# Shaping a minibinder against a bacterial sugar kinase

The target is a bacterial 2-dehydro-3-deoxygluconokinase, possibly a single domain of it, and the binder is a small protein of 69 residues.

Target: MEAIAAARAANVTVSIDLNYRAKLWSTEEAYRWMHQFVQQAQVLITTEEDANKVLRIAETDYALVARRLAETYPNLQVVAITLRENPLVWLNKWTAIAYASGKLYQTRTYEVEIVDRLGAGDAFAAGLIHGLLENDVQKGLDWGVAISALKHSIPGDFAWVTATEVEGLLSSPQLRISR

Starting design: SREVYFELRLGDFVIRVRFEIDDDDDDDRRPVDTAEFEDPETGRVITLLFRLYVNKKGRKILNINVSLS

The starting design lays its fifth strand alongside the target's strand from Thr13 to Asn19, pairing backbone to backbone. On one side, binder Phe37, Ile46, Val66 and Leu68 meet a hydrophobic patch formed by target Trp25, Trp33, Met34 and Phe37. On the other, binder Tyr53 and Ile61 lean on the helix carrying target Ile129.

Every structure and every shift in binding here comes from computation, not experiment. Each design is built on the best one so far, the reference, and compared with it.

## The first strand and the sheet beside it

If we swap in L8F, does the binder hold the target any differently?

Result: Not really; predicted binding is about the same. In the binder's first strand, Leu8 only grazes target Ala3, whereas Phe8 rests on target Val14. The added hydrophobic contact brings no clear benefit, so Leu8 stays.

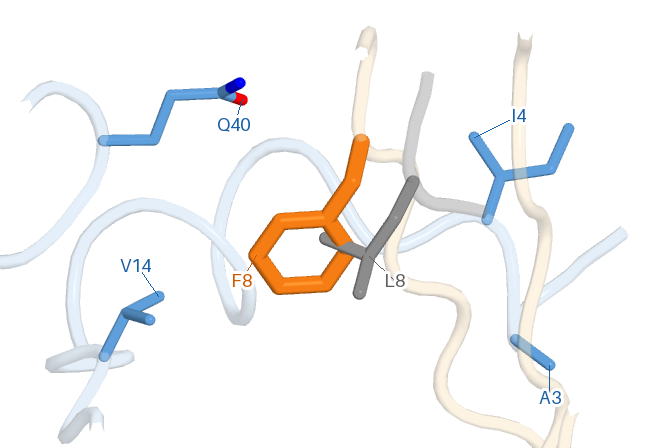
L8F near target Ala3 and Val14, with the old side chain gray, the new one orange and target residues blue. These views use one predicted model apiece and draw its polar contacts as dashes; only those that persist from model to model count as bonds in the text.

Does E7L, next door, improve binding?

Result: No; it is predicted to be neither better nor worse. Binder Glu7 lies against target Ala3, while Leu7 just brushes target Ala6. This position seems too peripheral for a hydrophobic side chain to pay off, and the reference stands.

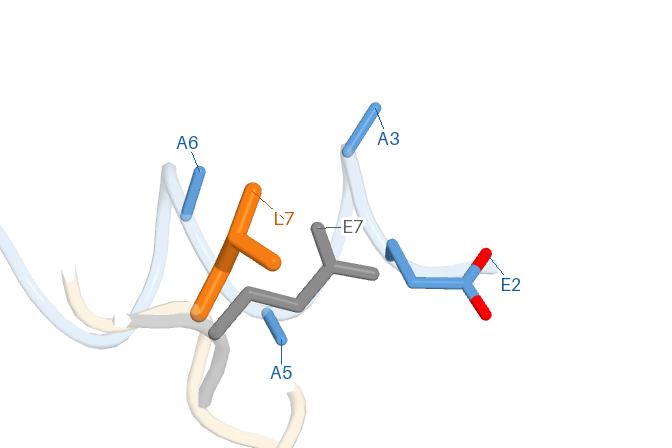
E7L beside target Ala3 and Ala6.

What do F37M, R51V and L62N together do to predicted binding?

Result: Decline. In the reference, binder Phe37 sits against target Trp33 and Phe37, Arg51 skims target Asp122, and Leu62 pairs with the target's strand. The mutant cannot be placed with confidence, so its contacts are unknown. Losing an aromatic ring or putting asparagine, a poor strand former, in the paired strand could each hurt. All are dropped.

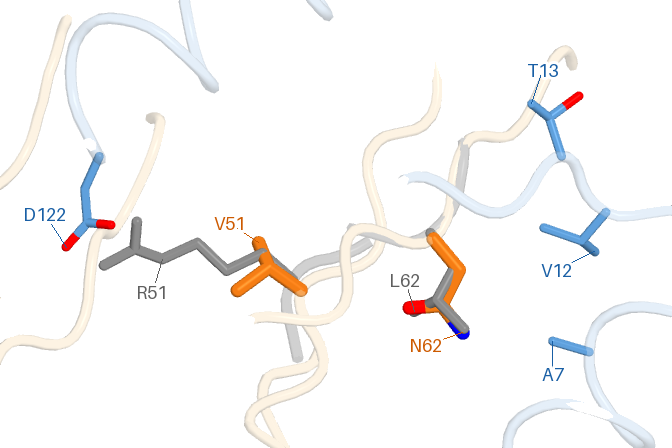
L62N and R51V, with target Val12, Thr13 and Asp122.

With L10R, R59Y and N63K, does the binder's hold change?

Result: Yes, it is predicted to lose much of its hold. Binder Leu10 originally covers target Phe37, Arg59 rests on target Leu133, and Asn63 hydrogen-bonds to target Ser15 while touching Ile129. Again no reliable placement emerges. Charges at positions 10 and 63 may be costly to bury, but we cannot separate the three effects. The reference stands.

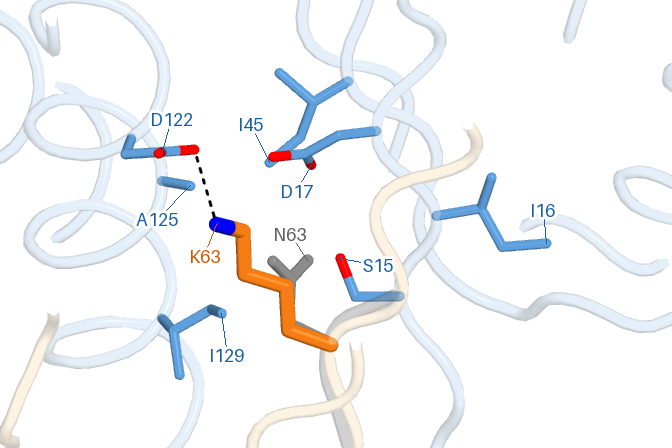
N63K among target Ser15, Asp17 and Ile129.

## The fourth strand and the tryptophan patch

Is R44K, in the binder's fourth strand, an improvement?

Result: Yes, a predicted improvement. Like arginine, Lys44 forms a salt bridge with target Glu29, hydrogen-bonds to the backbone of target Leu24 and lies across Leu24 and Trp25. Both offer a greasy stem with a positive tip, and the contacts do not explain why lysine does better. R44K enters the reference.

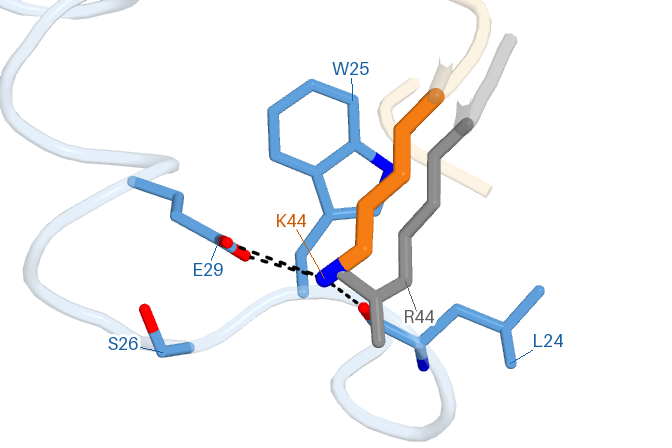
R44K with target Leu24, Trp25 and Glu29.

What verdict describes the predicted effect of L68F?

Result: None. At the end of the binder's fifth strand, Leu68 touches target Trp25, Ala30 and Met34. Phe68 keeps these and also reaches target Leu18, Tyr20 and Trp33. The pocket accommodates a ring, yet fuller contact does not translate into a gain here. The reference keeps leucine.

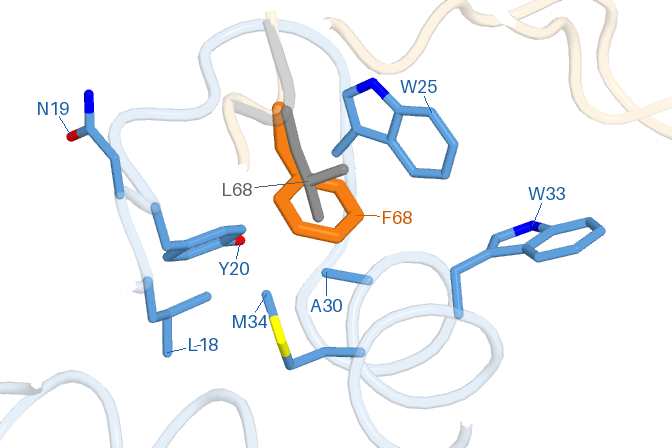
L68F among target Tyr20, Trp25, Trp33 and Met34.

If we introduce Y53V, is the target held any differently?

Result: Yes, the modelled hold weakens. From the fourth strand, binder Tyr53 spans target Ala126 and Ile129. Val53 touches Ile129 and Leu133 but gives up Ala126, and binder Asn63 loses its packing against target Ser15. A broad ring probably covers this helix face better than a short branched side chain. Tyr53 stays.

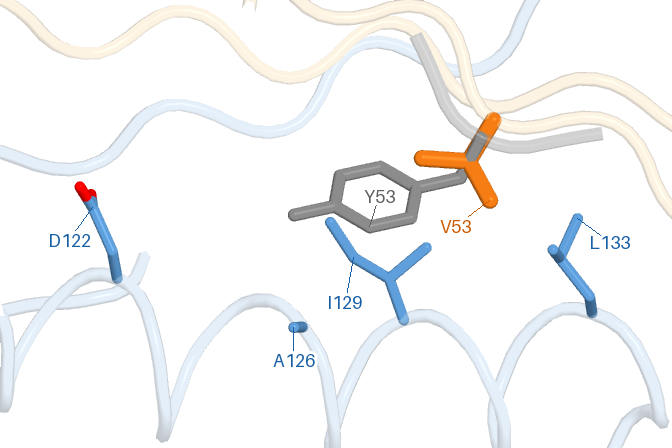
Y53V beside target Ala126, Ile129 and Leu133.

## Along the paired strand

Do V66F and S69G improve on the reference?

Result: No, they are a predicted regression. Binder Val66 makes backbone hydrogen bonds with target Asp17 and Asn19 and nestles against Met34 and Phe37. Phe66 adds target Ile16 but loses the Asn19 pairing, while position 69 only skims the target either way. The ring may pry the strands apart, though glycine could also loosen the end. Neither is kept.

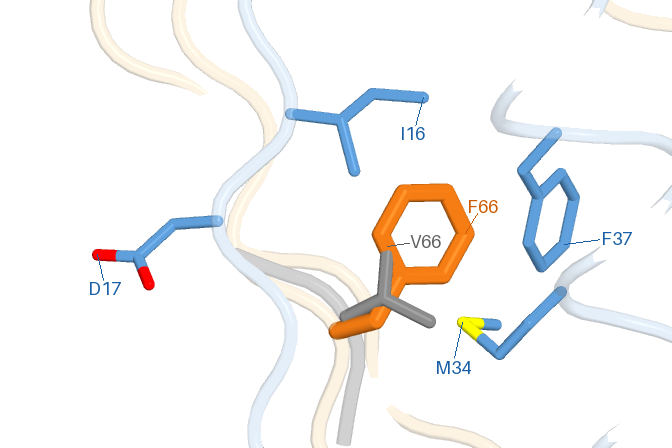
V66F with target Ile16, Asp17, Met34 and Phe37.

What is the predicted consequence of K60M with L62V?

Result: Improvement. Binder Met60, like lysine, rests on target Val12 and pairs with Thr13. Val62 preserves the backbone bonds to target Thr13 and Ser15 and adds contact with Val12. Valine favors strands, and methionine removes a charge beside a hydrophobic neighbor, so either may contribute. Both join the reference.

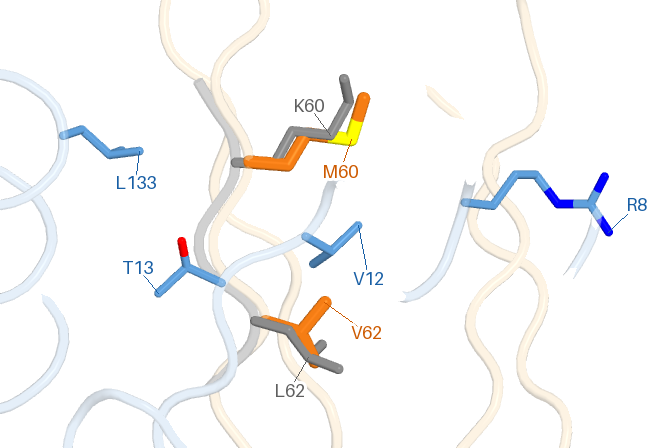
K60M and L62V near target Val12 and Thr13.

Put in E7Q, D39E and L68R: does the hold change?

Result: Yes, it is predicted to slacken. Binder position 7 remains marginal, and Glu39 keeps aspartate's contacts with target Trp33 while gaining a salt bridge to Arg32. Arg68 pairs with target Glu29 but abandons Ala30 and Met34, and binder Lys44 loses packing on Trp25 and Glu29. New salt bridges may not repay the lost hydrophobic contact. All three are discarded.

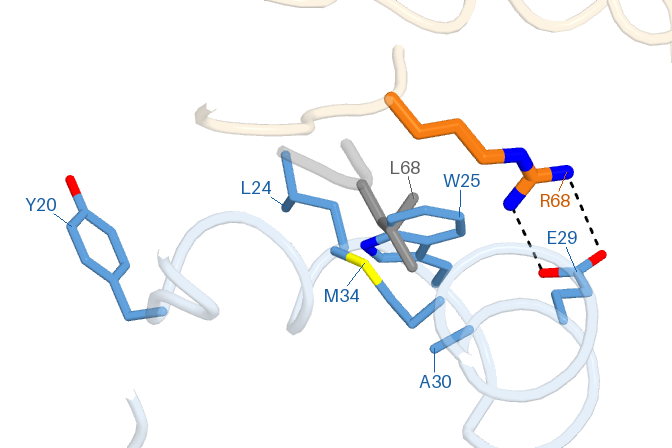
L68R with target Trp25, Glu29, Ala30 and Met34.

Does combining F6I, I64V and L68F improve binding?

Result: Yes, the prediction improves. Binder Ile6 and Val64 both give up target Val14, keeping Val12 and Ile16 respectively, and Val64 stays paired with the target's strand. Phe68 again fills its pocket, now with backbone bonds to target Asn19 and Arg21. Since L68F alone was neutral in an earlier reference, the smaller side chains may help the strand settle, but no mutation can claim the gain alone. All three are carried forward.

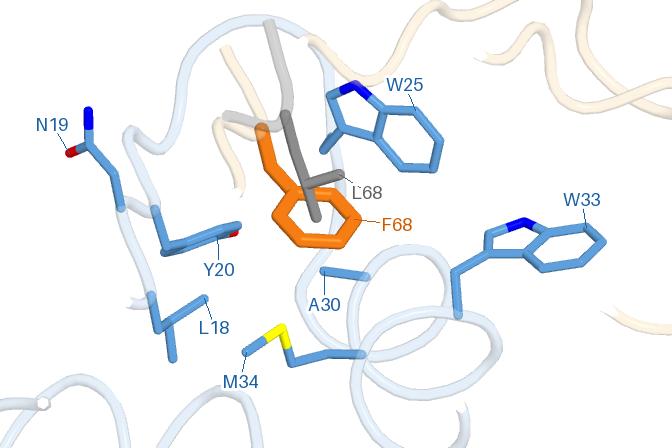
L68F surrounded by target Leu18, Tyr20, Trp25 and Trp33.

Which verdict sums up the predicted effect of S67R?

Result: Decline. In the paired strand, binder Ser67 hydrogen-bonds to target Asn19. Arg67 forfeits that bond and brings its positive charge close to target Arg21, while binder Val66 loses touch with target Ile16. Repulsion and the missing bond are plausible causes. Ser67 stays.

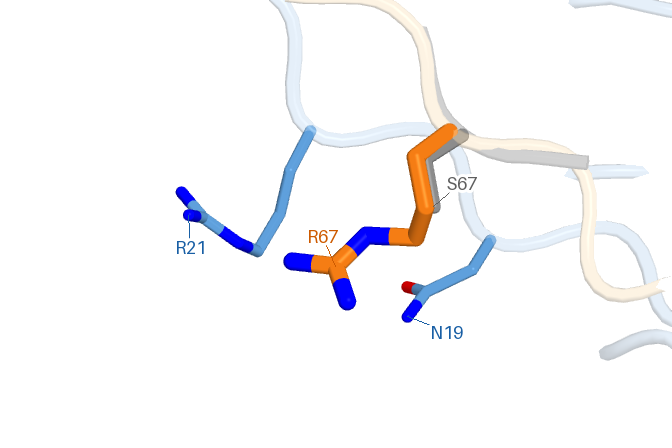
S67R beside target Asn19 and Arg21.

## The terminus, loops and rim

Does S69N, at the binder's C-terminus, alter its hold?

Result: Not really; the prediction is much as before. Binder Ser69 has backbone bonds with target Lys23 and Leu24, whereas Asn69 only brushes Leu24 and Trp25. Bonds at a chain end, which frays easily, may count for little. The reference is unchanged.

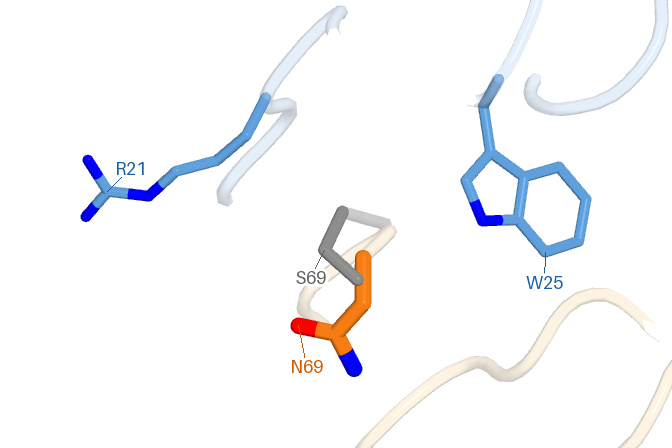
S69N near target Arg21 and Trp25.

Are E7D, N55S and V64I together an improvement?

Result: No, a predicted regression. Binder Asp7 picks up target Ala3, but Ser55 loses asparagine's hydrogen bond to the backbone of target Leu133. Ile64 makes the same contacts as valine, although binder Phe68 loses its pairing with target Arg21. Either missing bond could matter. None of the mutations is kept.

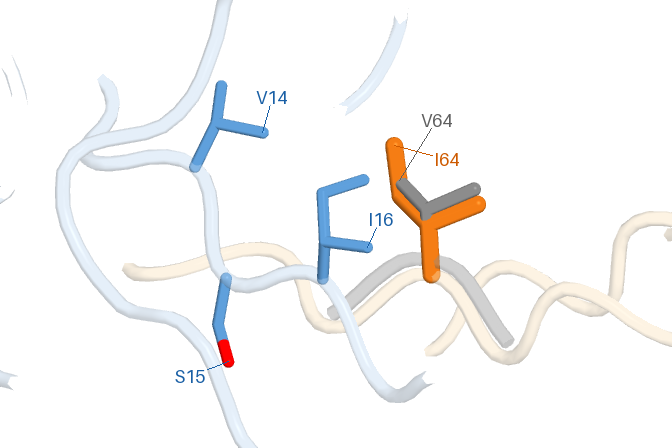
V64I alongside target Val14, Ser15 and Ile16.

How does predicted binding respond to K44L, R59Q and M60R?

Result: Decline, and a steep one. Binder Leu44 still touches target Trp25 and Glu29 but cannot make lysine's salt bridge or its hydrogen bond to Leu24. Gln59 loses arginine's hydrogen bonds to target Leu133 and Asn135. Arg60 keeps methionine's contacts while restoring a charge beside target Val12. Releasing polar anchors at both ends of the interface likely explains much of the drop. The reference stands.

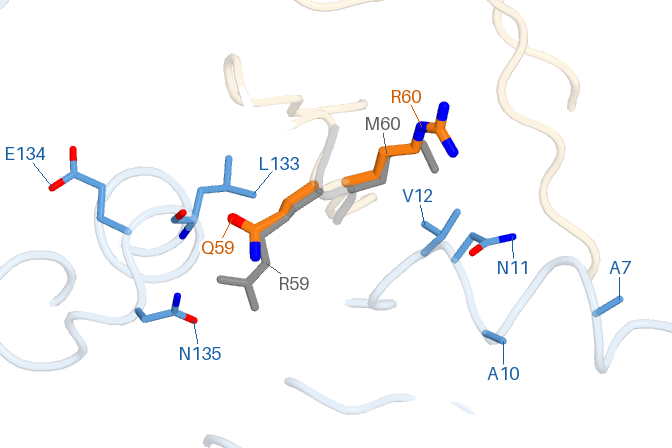
M60R and R59Q with target Val12, Leu133 and Asn135.

With Y5F and E41D swapped in, does the binder hold on differently?

Result: Not really; modelled binding is about level. Binder Phe5 leans on target Arg8, which tyrosine only grazes, and Asp41 preserves glutamate's salt bridge from a loop to target Arg32. These conservative changes seem tolerated, but are not adopted.

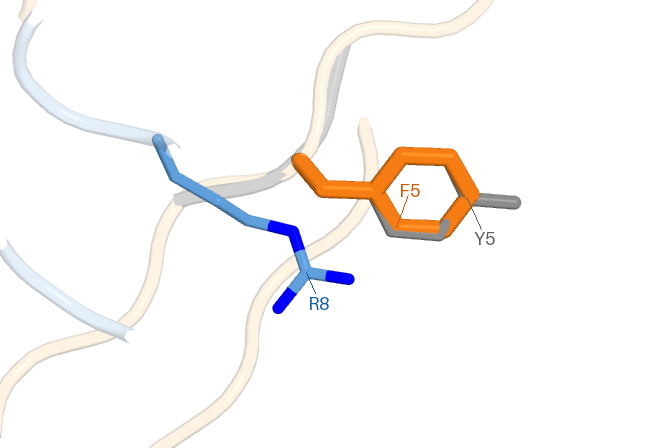
Y5F next to target Arg8.

## What the target asks of a binder

The best design carries F6I, R44K, K60M, L62V, I64V and L68F. It is predicted to bind far better than the start, with a confidently modelled interface.

Final design: SREVYIELRLGDFVIRVRFEIDDDDDDDRRPVDTAEFEDPETGKVITLLFRLYVNKKGRMIVNVNVSFS

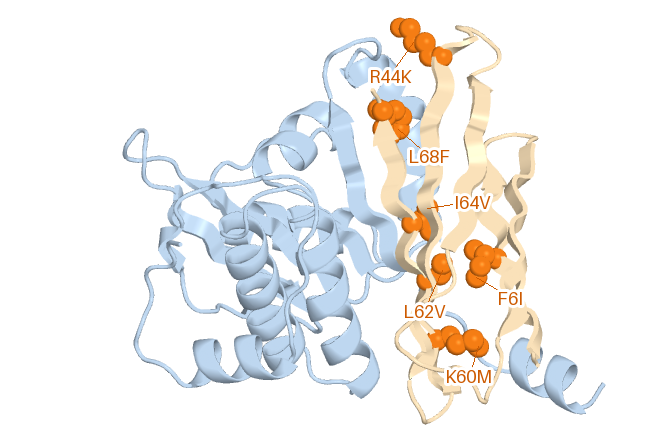
The final complex, with the target pale blue, the binder pale orange and side chains that differ from the start as orange spheres.

The predictions favor a binder strand that stays paired with target Thr13 through Arg21. Along it, they favor methionine at binder position 60, compact valines at 62, 64 and 66, and phenylalanine at 68 in the pocket by target Trp25 and Trp33, though these preferences come from combined mutations. Small polar Asn63 and Ser67 suit target Ser15 and Asn19.

Around that strand, the favored design keeps binder Leu10, Phe37 and Ile46 on the target's aromatic patch and a ring at 53 over target Ala126 and Ile129. Binder Lys44 anchors one end at target Glu29, Asn55 and Arg59 hold the other at target Leu133, and acidic residues at 39 and 41 face target Arg32.

The predictions argue against positive charge near target Arg21 and shrinking Tyr53, and more tentatively against bulk at 66, charge in the hydrophobic contacts and removing the polar anchors. The substitutions tried at binder positions 5, 7, 8, 41 and 69 offer no predicted gain.